A binder for this site on an HPt domain-containing protein from Alteromonadaceae has to deal with a mostly helical surface on which oily and charged side chains lie close together. Covering its leucines, methionine and aromatic rings also takes water away from the acidic and basic groups beside them, and buried charges generally need partners.

Target sequence: MVLDKQEALDRLGGNIDLLKMLVTKFVGDYQAIPQDINQFLAAGNTEEALRYVHSIKGAAANLGMHDLMQSAKVCEDNIRANNSLTDSEISELDNAYQAVVSASQQL

Starting binder, a 125-residue nanobody (VHH): QVQLVESGGGVVQTGDSLMLSCTVSGHTFSLLVMGWFRQTPRKQREFVAAIDVSEGSTIYGNSVKGRFTVSRDNAKNMVYLRMNSLKPEDTAVYFCAVVARVPSEEYGYKWYFYWGQGTQVTVSS

Here is the predicted structure of the unmutated complex.
């Protein structure tokens, strides 16, 4: 699911406006995923890249963004295994994020 | 760990006003959203009000719009709920809640949803 509205609402006491507020903050916080990750990796900051994708995973899980959460988990696992990400892995994460942006407009 | 402590609950009469407050404390964090929920014994927890910490925009549950006001003091990490024109149906345990952005030992940022212990508000007919 790109955005499981009912699951997120159940966590937030059923209020759609609270969900909209939190999703808006999430979208704003992560609007530059490829730039941020590439900046961390180019500087050799593997721990910063890991922290970054871990933060996306946690926020996505709390907001019912299962596809994005799964893409962030894949990136997290790959950074742990390889100390880096490929351009394809970064693009897949950003694509999952952009799907959330599109879905958020239908809230 | 982030801790939330509510205060200001009590027993009041229909039509009265009451102010709840909540203090957020703990290790290093930044608050994104602060708010209030309430719980009666026979219903699921109901959203009451929330405030965006940085922008100050507010949202309210439909049953409390026009009667309740949420506000914050960012310097003290406090959130308030002013409740006017109280009705018996406002009787509940009121919980402070926050969304906090917390750095990890590995310099990660993670969003956490925290709840307080609750404070009882009882509105007599």
């Amino acid at each position: 699911m790109v955005l499981d509205k009912q699951e997120a609402l159940d966590r937030l006491g059923g209020n759609i406006d609270l969900l909209k507020m939190l999703v808006t903050k999430f979208v704003g916080d992560y609007q530059a995923i490829p730039q941020d990750i590439n900046q961390f990796l180019a500087a050799g900051n593997t721990e910063e890249a890991l922290r970054y994708v871990h933060s996306i995973k946690g926020a996505a899980a709390n907001l019912g963004m299962h596809d994005l959460m799964q893409s962030a988990k894949v990136c997290e696992d790959n950074i742990r295994a390889n100390n880096s990400l490929t351009d394809s892995e970064i693009s897949e994460l950003d694509n999952a994020y952009q799907a959330v942006v599109s879905a958020s407009q239908q809230l | 760990q982030v801790q939330l402590v509510e205060s200001g609950g009590g027993v009041v009469q229909t039509g009265d006003s009451l102010m709840l407050s909540c203090t957020v404390s703990g290790h290093t964090f930044s608050l994104l959203v602060m708010g209030w929920f309430r719980q009666t014994p026979r219903k699921q927890r109901e959203f009451v009000a929330a405030i965006d910490v940085s922008e100050g925009s507010t949202i309210y549950g439909n049953s409390v719009k026009g009667r309740f006001t949420v506000s914050r003091d960012n310097a003290k990490n406090m959130v308030y709920l002013r409740m006017n024109s109280l009705k018996p149906e406002d009787t509940a345990v009121y919980f402070c809640a926050v969304v906090a952005r917390v750095p990890s030992e590995e310099y990660g940022y993670k969003w956490y949803f925290y709840w307080g212990q609750g404070t009882q508000v009882t509105v007599s007919s």

None of these binders was made or assayed, so all structures and outcomes are computed. Residues are numbered sequentially along each chain, not by an antibody scheme. Each step mutated the running best binder and was compared with it.

Step 1 was Y109K in CDR3, where the tyrosine had rested against target R51 and made a backbone hydrogen bond to S55. For this mutation, the model expected binding to rise, and it was carried forward. K109 made a backbone hydrogen bond to target Y30, while binder F47 and W111 gained hydrogen bonds to target G13 and D29, respectively. The benefit may have come from this wider reseating.

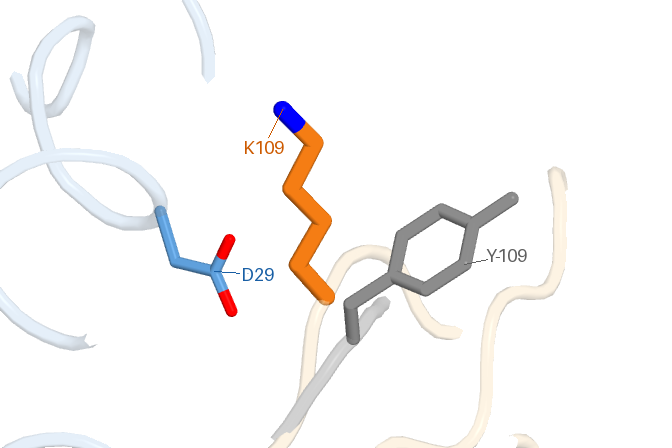
Y109K near target D29, with the old binder laid onto the new pose, the old side chain gray, the new one orange and target residues blue. The close-ups each come from a single predicted structure, whose polar contacts are dashed; a bond that most other predictions lack is treated as absent in the text.

Step 2, W111E, replaced a CDR3 tryptophan that lay against target K25, F26, D29, Y30 and A59 and hydrogen-bonded to D29 and S55. When it was introduced into the running best, predicted binding declined sharply. The glutamate found no lasting partner and the pose shifted. A small, charged side chain probably could not replace the broad indole ring.

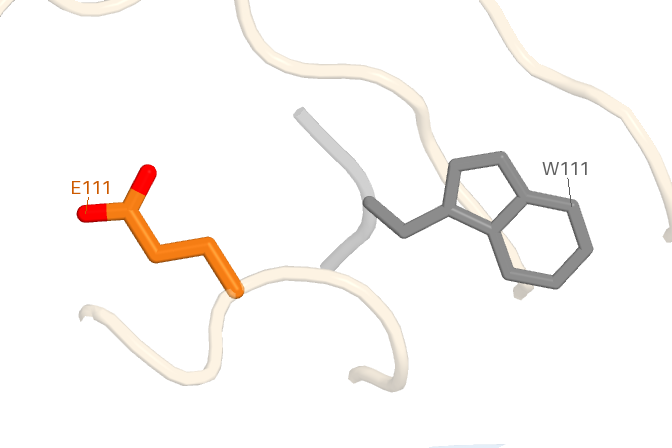
W111E, with the old binder laid onto the new pose and no target residue drawn.

Step 3 combined I59K in CDR2 with F113W in CDR3. The isoleucine had touched target D17, L18 and M21, and the phenylalanine N62. Grafting the pair onto the running best loosened its modelled grip. W113 added target L63, but K59 lost L18. Giving up that hydrophobic contact may have been the cost, though neither mutation was tried alone.

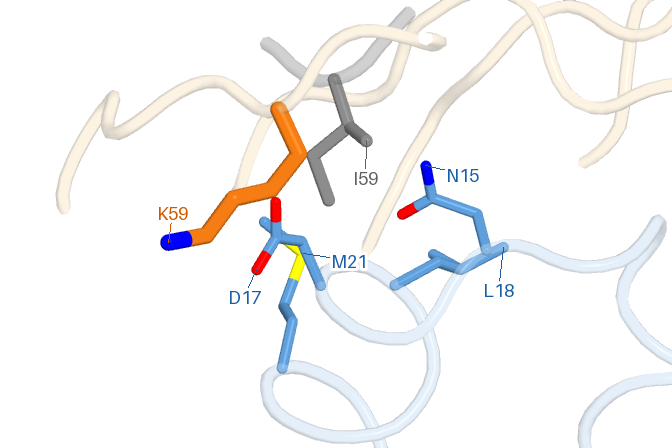
I59K with target N15, D17, L18 and M21.

Step 4 was E106H, at a CDR3 position with no steady target contact. Predicted engagement was comparable to that of the running best, which stayed in place. The histidine hydrogen-bonded to target N45 and leaned on E48, polar contacts that perhaps only repaid the water they displaced.

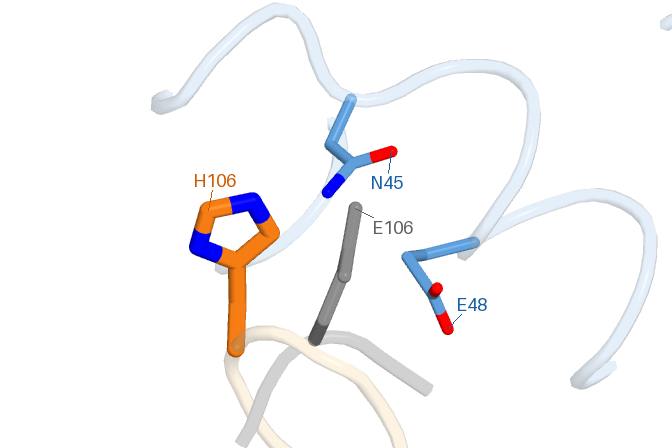
E106H with target N45 and E48.

Step 5 paired S57Y in CDR2 with F113H. The serine had grazed target M21, and the phenylalanine had rested on N62. The model expected binding to fall steeply. Y57 settled against target M21, while H113 kept only a faint contact with N62. The smaller, more polar ring may have packed poorly, but the tyrosine could also have been responsible.

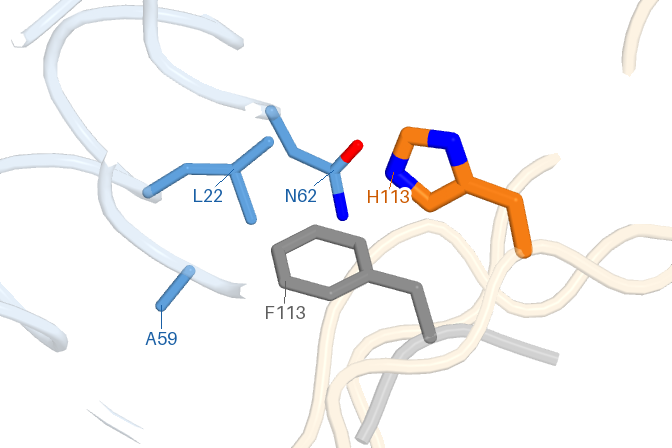
F113H with target L22, A59 and N62.

Step 6 made V33T in CDR1 and R101V in CDR3. The valine had sat against target M21, L22 and K25, and the arginine had formed a salt bridge with D29. With both introduced, computed binding declined greatly. T33 only brushed target M21 and K25, and V101 had no stable contact. Losing nonpolar packing and a charge pair together was the likely cause.

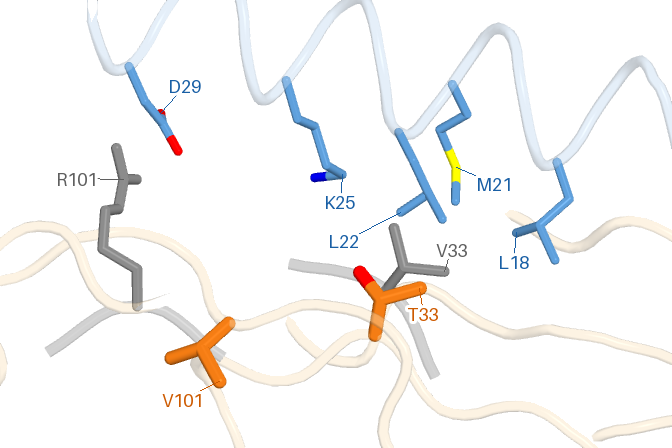
V33T and R101V with target L18, M21, L22, K25 and D29.

Step 7 joined D52R in CDR2 to Y107N in CDR3. The aspartate had touched target M21 and formed a salt bridge with K25, while the tyrosine had skimmed F40. Grafting these on loosened the predicted grip considerably. R52 kept target M21 but lost the salt bridge, N107 had no steady partner, and binder R101 and W111 lost their polar bonds to target D29. A positive charge facing the target's lysine was plausibly the larger problem.

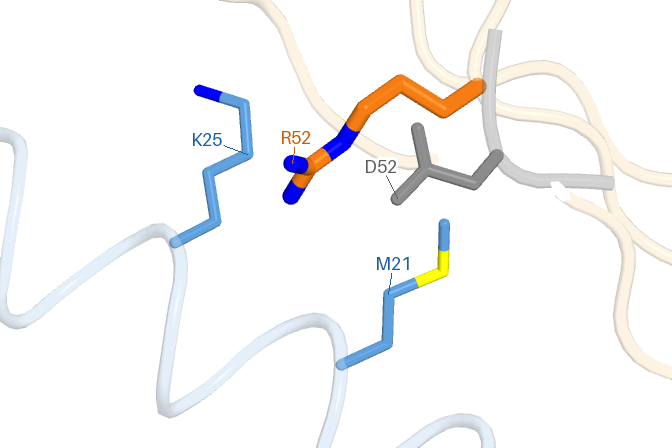
D52R with target M21 and K25.

Step 8 brought together V33E, E106F and Y107L. The valine had packed against target M21, L22 and K25, the glutamate had lacked a steady contact, and the tyrosine had just reached F40. Modelled engagement was far below that of the running best. No reliable pose emerged, so contacts could not explain the result, although a carboxylate beside the target's methionine and leucine was one suspect.

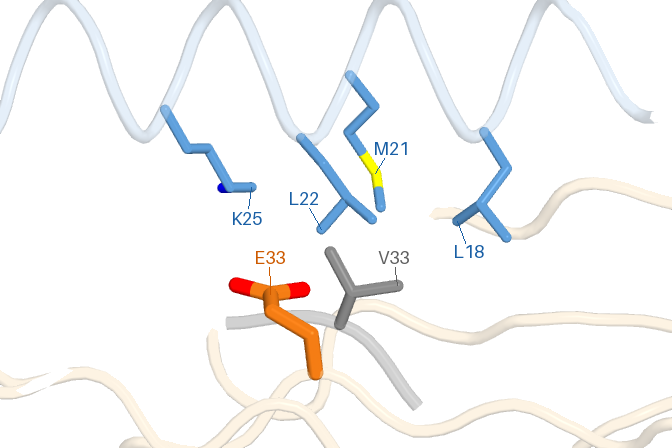
V33E with target L18, M21, L22 and K25.

Step 9 was I59T with W111I. The isoleucine had covered target D17, L18 and M21, and the tryptophan the patch around F26, D29 and Y30. For this pair, the model expected a large fall in binding, and it could not place the binder with confidence. Shrinking both side chains presumably removed too much packing surface.

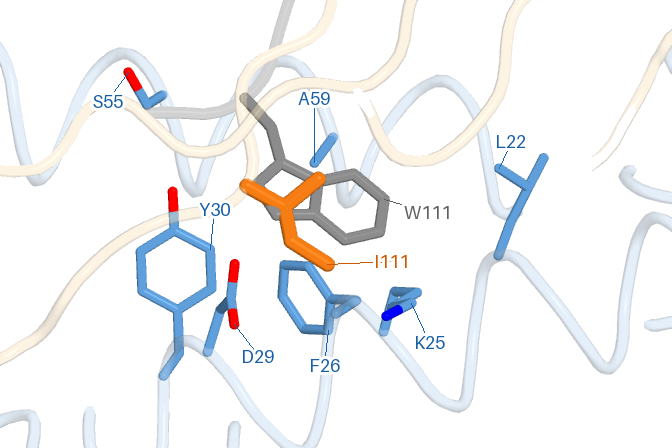
W111I with target L22, K25, F26, D29, Y30, S55 and A59.

Step 10, V33W, changed only the valine lying on target M21, L22 and K25. When it was introduced, predicted binding declined severely, and the pose became uncertain. Tryptophan is also hydrophobic, so its bulk was the likelier difficulty.

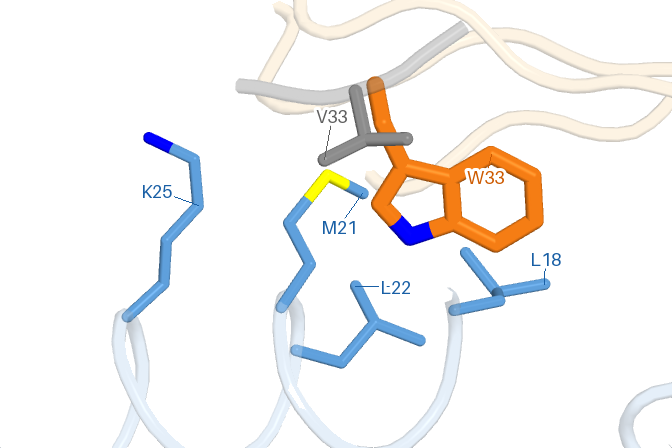
V33W with target L18, M21, L22 and K25.

Step 11 made S104T and K110L in CDR3. The serine had grazed target E48, while the lysine had formed a salt bridge with E48 and lain along R51 and S55. Grafting both onto the running best improved its modelled grip, and they were kept. T104 packed against target E48, and L110 against R51, Y52 and S55. Binder E106 also gained a hydrogen bond to target N45, and binder F113 reached target L63. The added packing apparently outweighed the lost salt bridge.

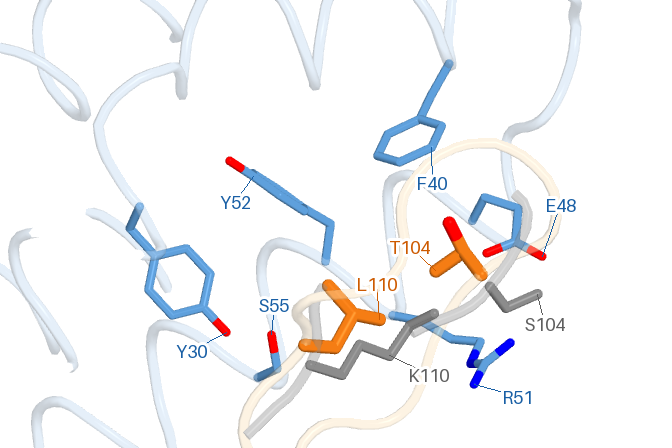
K110L and S104T with target Y30, F40, E48, R51, Y52 and S55.

Step 12 was V99F, at a CDR3 valine in light contact with target L22. Its predicted effect was to reduce engagement. The ring reached target L12 and L22, but binder W111 lost a backbone hydrogen bond to target Y30, and binder F113 came off target A59. The extra bulk may have displaced the rest of the loop.

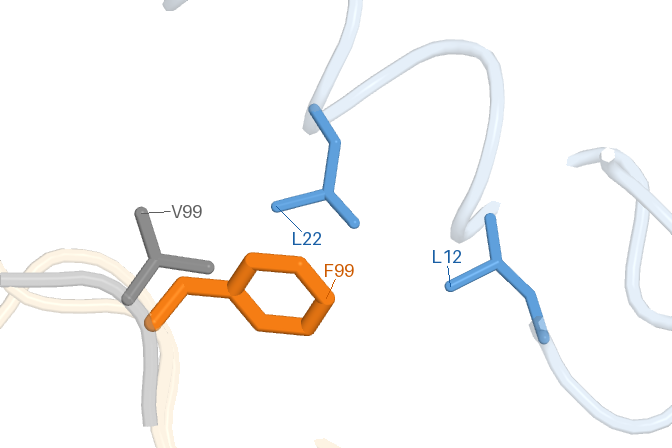
V99F with target L12 and L22.

Step 13 combined S57T, E105P and E106N. Binder S57 had brushed target M21, E105 had sat near the like charge of target E48, and E106 had touched target F40 and hydrogen-bonded to N45. The model expected binding to rise, and all three were carried forward. T57 made no steady contact, but P105 lay against target Q39 and F40, and N106 touched target Q35 and hydrogen-bonded to D36 and Q39. Binder T104 also bonded to target D36. Shedding negative charge probably helped the loop settle on this acidic region, although no single mutation could be credited.

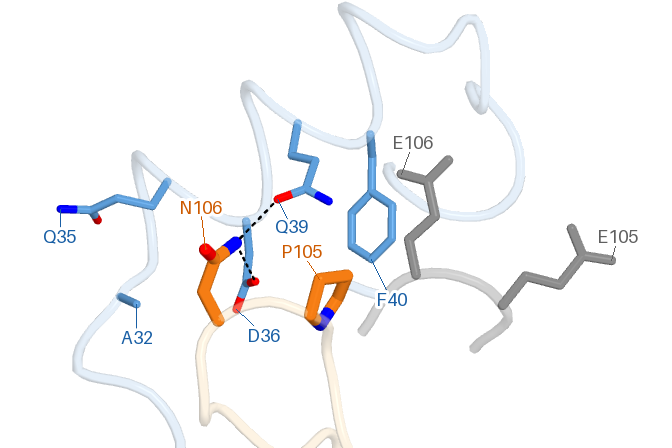
E106N and E105P with target A32, Q35, D36, Q39 and F40, the old binder laid onto the new pose.

Step 14 paired G108V with L110Y in CDR3. The glycine had skimmed target D29 and D36, and the leucine had rested on Y52 and S55. When the pair was introduced, computed binding declined. V108 met target D36, F40 and Y52, and Y110 hydrogen-bonded to target E48 and touched R51 and Y52. However, binder T104 lost its hold on target D36, suggesting that the larger side chains disturbed the loop's fit.

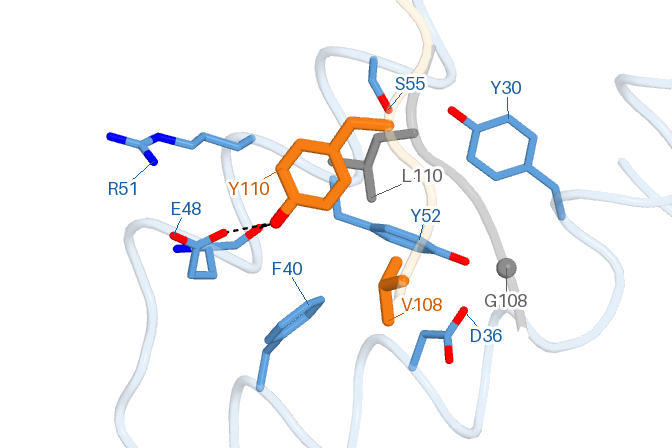
L110Y and G108V with target Y30, D36, F40, E48, R51, Y52 and S55.

Step 15 made Y107L and K109N. The tyrosine had hardly touched target G28, whereas the lysine by now held target D29 through packing, a backbone hydrogen bond and a salt bridge. Grafting these on loosened the predicted grip. L107 reached target F40, but N109 merely grazed target Y30. Losing the lysine's hold on the aspartate was the most evident explanation.

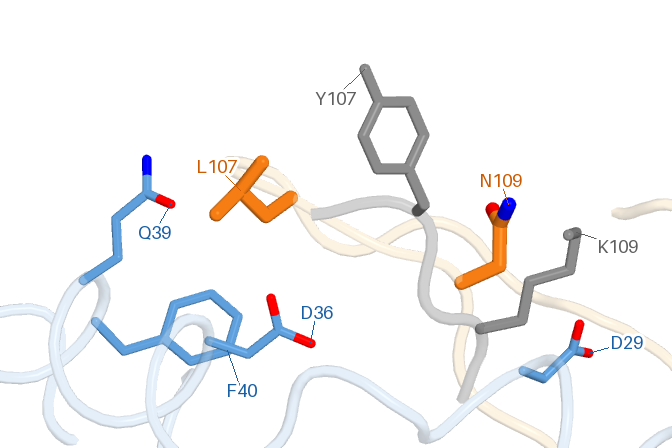
K109N and Y107L with target D29, D36, Q39 and F40.

Step 16 was T28N in CDR1 with Y107G. The threonine had made no steady contact, and the tyrosine only a glancing one with target G28. Predicted engagement improved relative to the running best, and both were kept. N28 remained without a partner, G107 brushed target Q31, and binder W111 gained a backbone hydrogen bond to target S55. The mutated residues' own contacts did not explain the gain, though glycine may have eased the loop's turn.

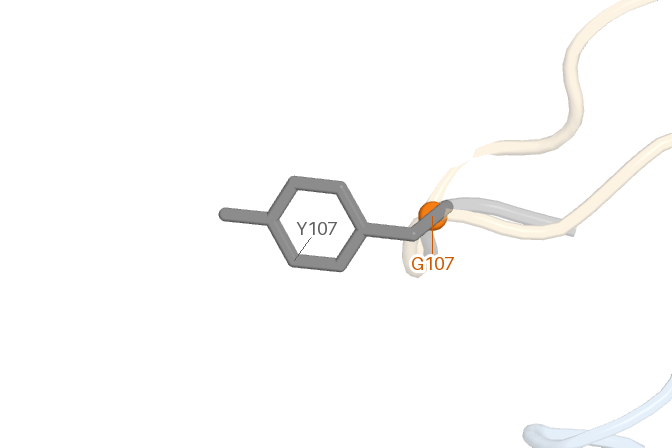
Y107G, with no target residue drawn.

Step 17 combined T104Y with K109N. The threonine had hydrogen-bonded to target D36 and touched Y52, and the lysine had held D29. For these mutations, the model expected binding to fall sharply. Y104 lay against target F40, E48 and R51, but N109 scarcely reached target Y30, and binder E55 lost a salt bridge to target K25. The new aromatic packing seemingly could not make up for the lost polar bonds.

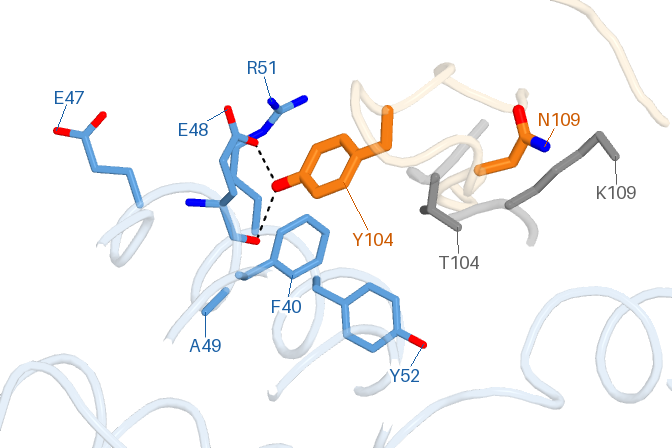
T104Y and K109N with target F40, E47, E48, A49, R51 and Y52, the old binder laid onto the new pose.

Step 18 was G108Y, at a glycine in faint contact with target D29. When it was introduced, predicted binding declined. The tyrosine hydrogen-bonded to target D36 and Q39 and leaned on F40, but binder D52 lost its packing on target K25, and binder E55 its salt bridge there. As with the earlier valine, a side chain here may have gained local contacts at the expense of others.

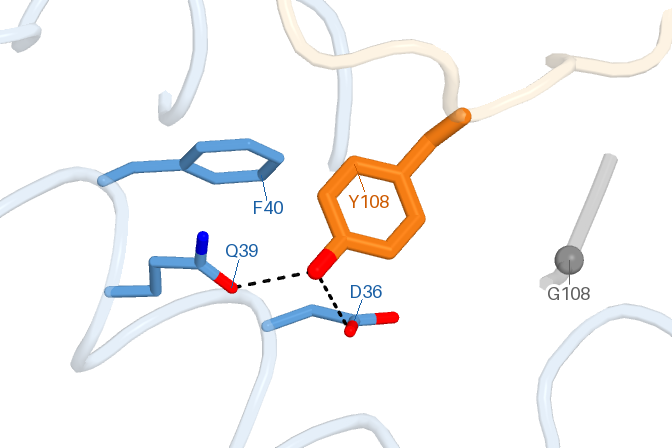
G108Y with target D36, Q39 and F40, the old binder laid onto the new pose.

The overall best was the design from step 16, which carried T28N, S57T, S104T, E105P, E106N, Y107G, Y109K and K110L. It was predicted to bind far better than the start, and its interface was modelled with confidence.

Final sequence: QVQLVESGGGVVQTGDSLMLSCTVSGHNFSLLVMGWFRQTPRKQREFVAAIDVSEGTTIYGNSVKGRFTVSRDNAKNMVYLRMNSLKPEDTAVYFCAVVARVPTPNGGKLWYFYWGQGTQVTVSS

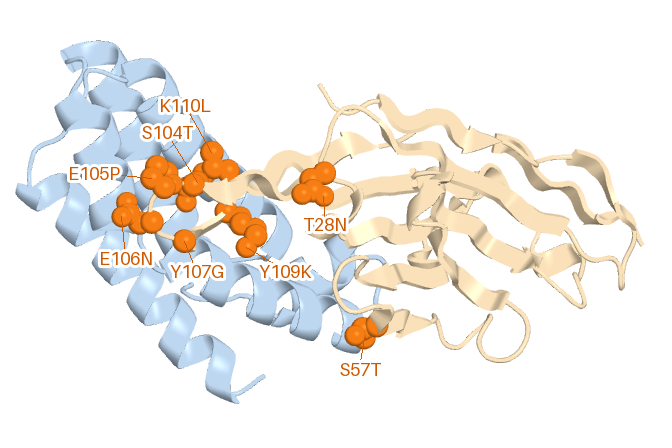
The whole final complex, with the target pale blue, the binder pale orange and side chains that differ from the start as orange spheres.

The predictions favored an interface centered on a large aromatic residue, binder W111, spread across target L22, K25, F26, D29, Y30 and A59. Around it they favored complementary charges, with binder D52 and E55 facing target K25, and binder R101 and K109 facing target D29. Hydrophobic binder residues F37, F47 and I59 covered the target's stretch from L12 to M21, and binder F113 lay on target A59 and N62. Compact valines were preferred at binder positions 33 and 99.

In the middle of CDR3, the predictions favored neutral residues of modest size: T104 and N106 to hydrogen-bond with target D36, P105 against target Q39 and F40, L110 against target Y52 and S55, and glycines at 107 and 108. Most of these arrived in combinations, so their separate contributions remained uncertain. The predictions argued against shrinking binder W111, placing a positive charge opposite target K25, removing the basic partners of target D29, or adding bulk at binder positions 33, 99 and 108, even where the larger side chain made new contacts of its own.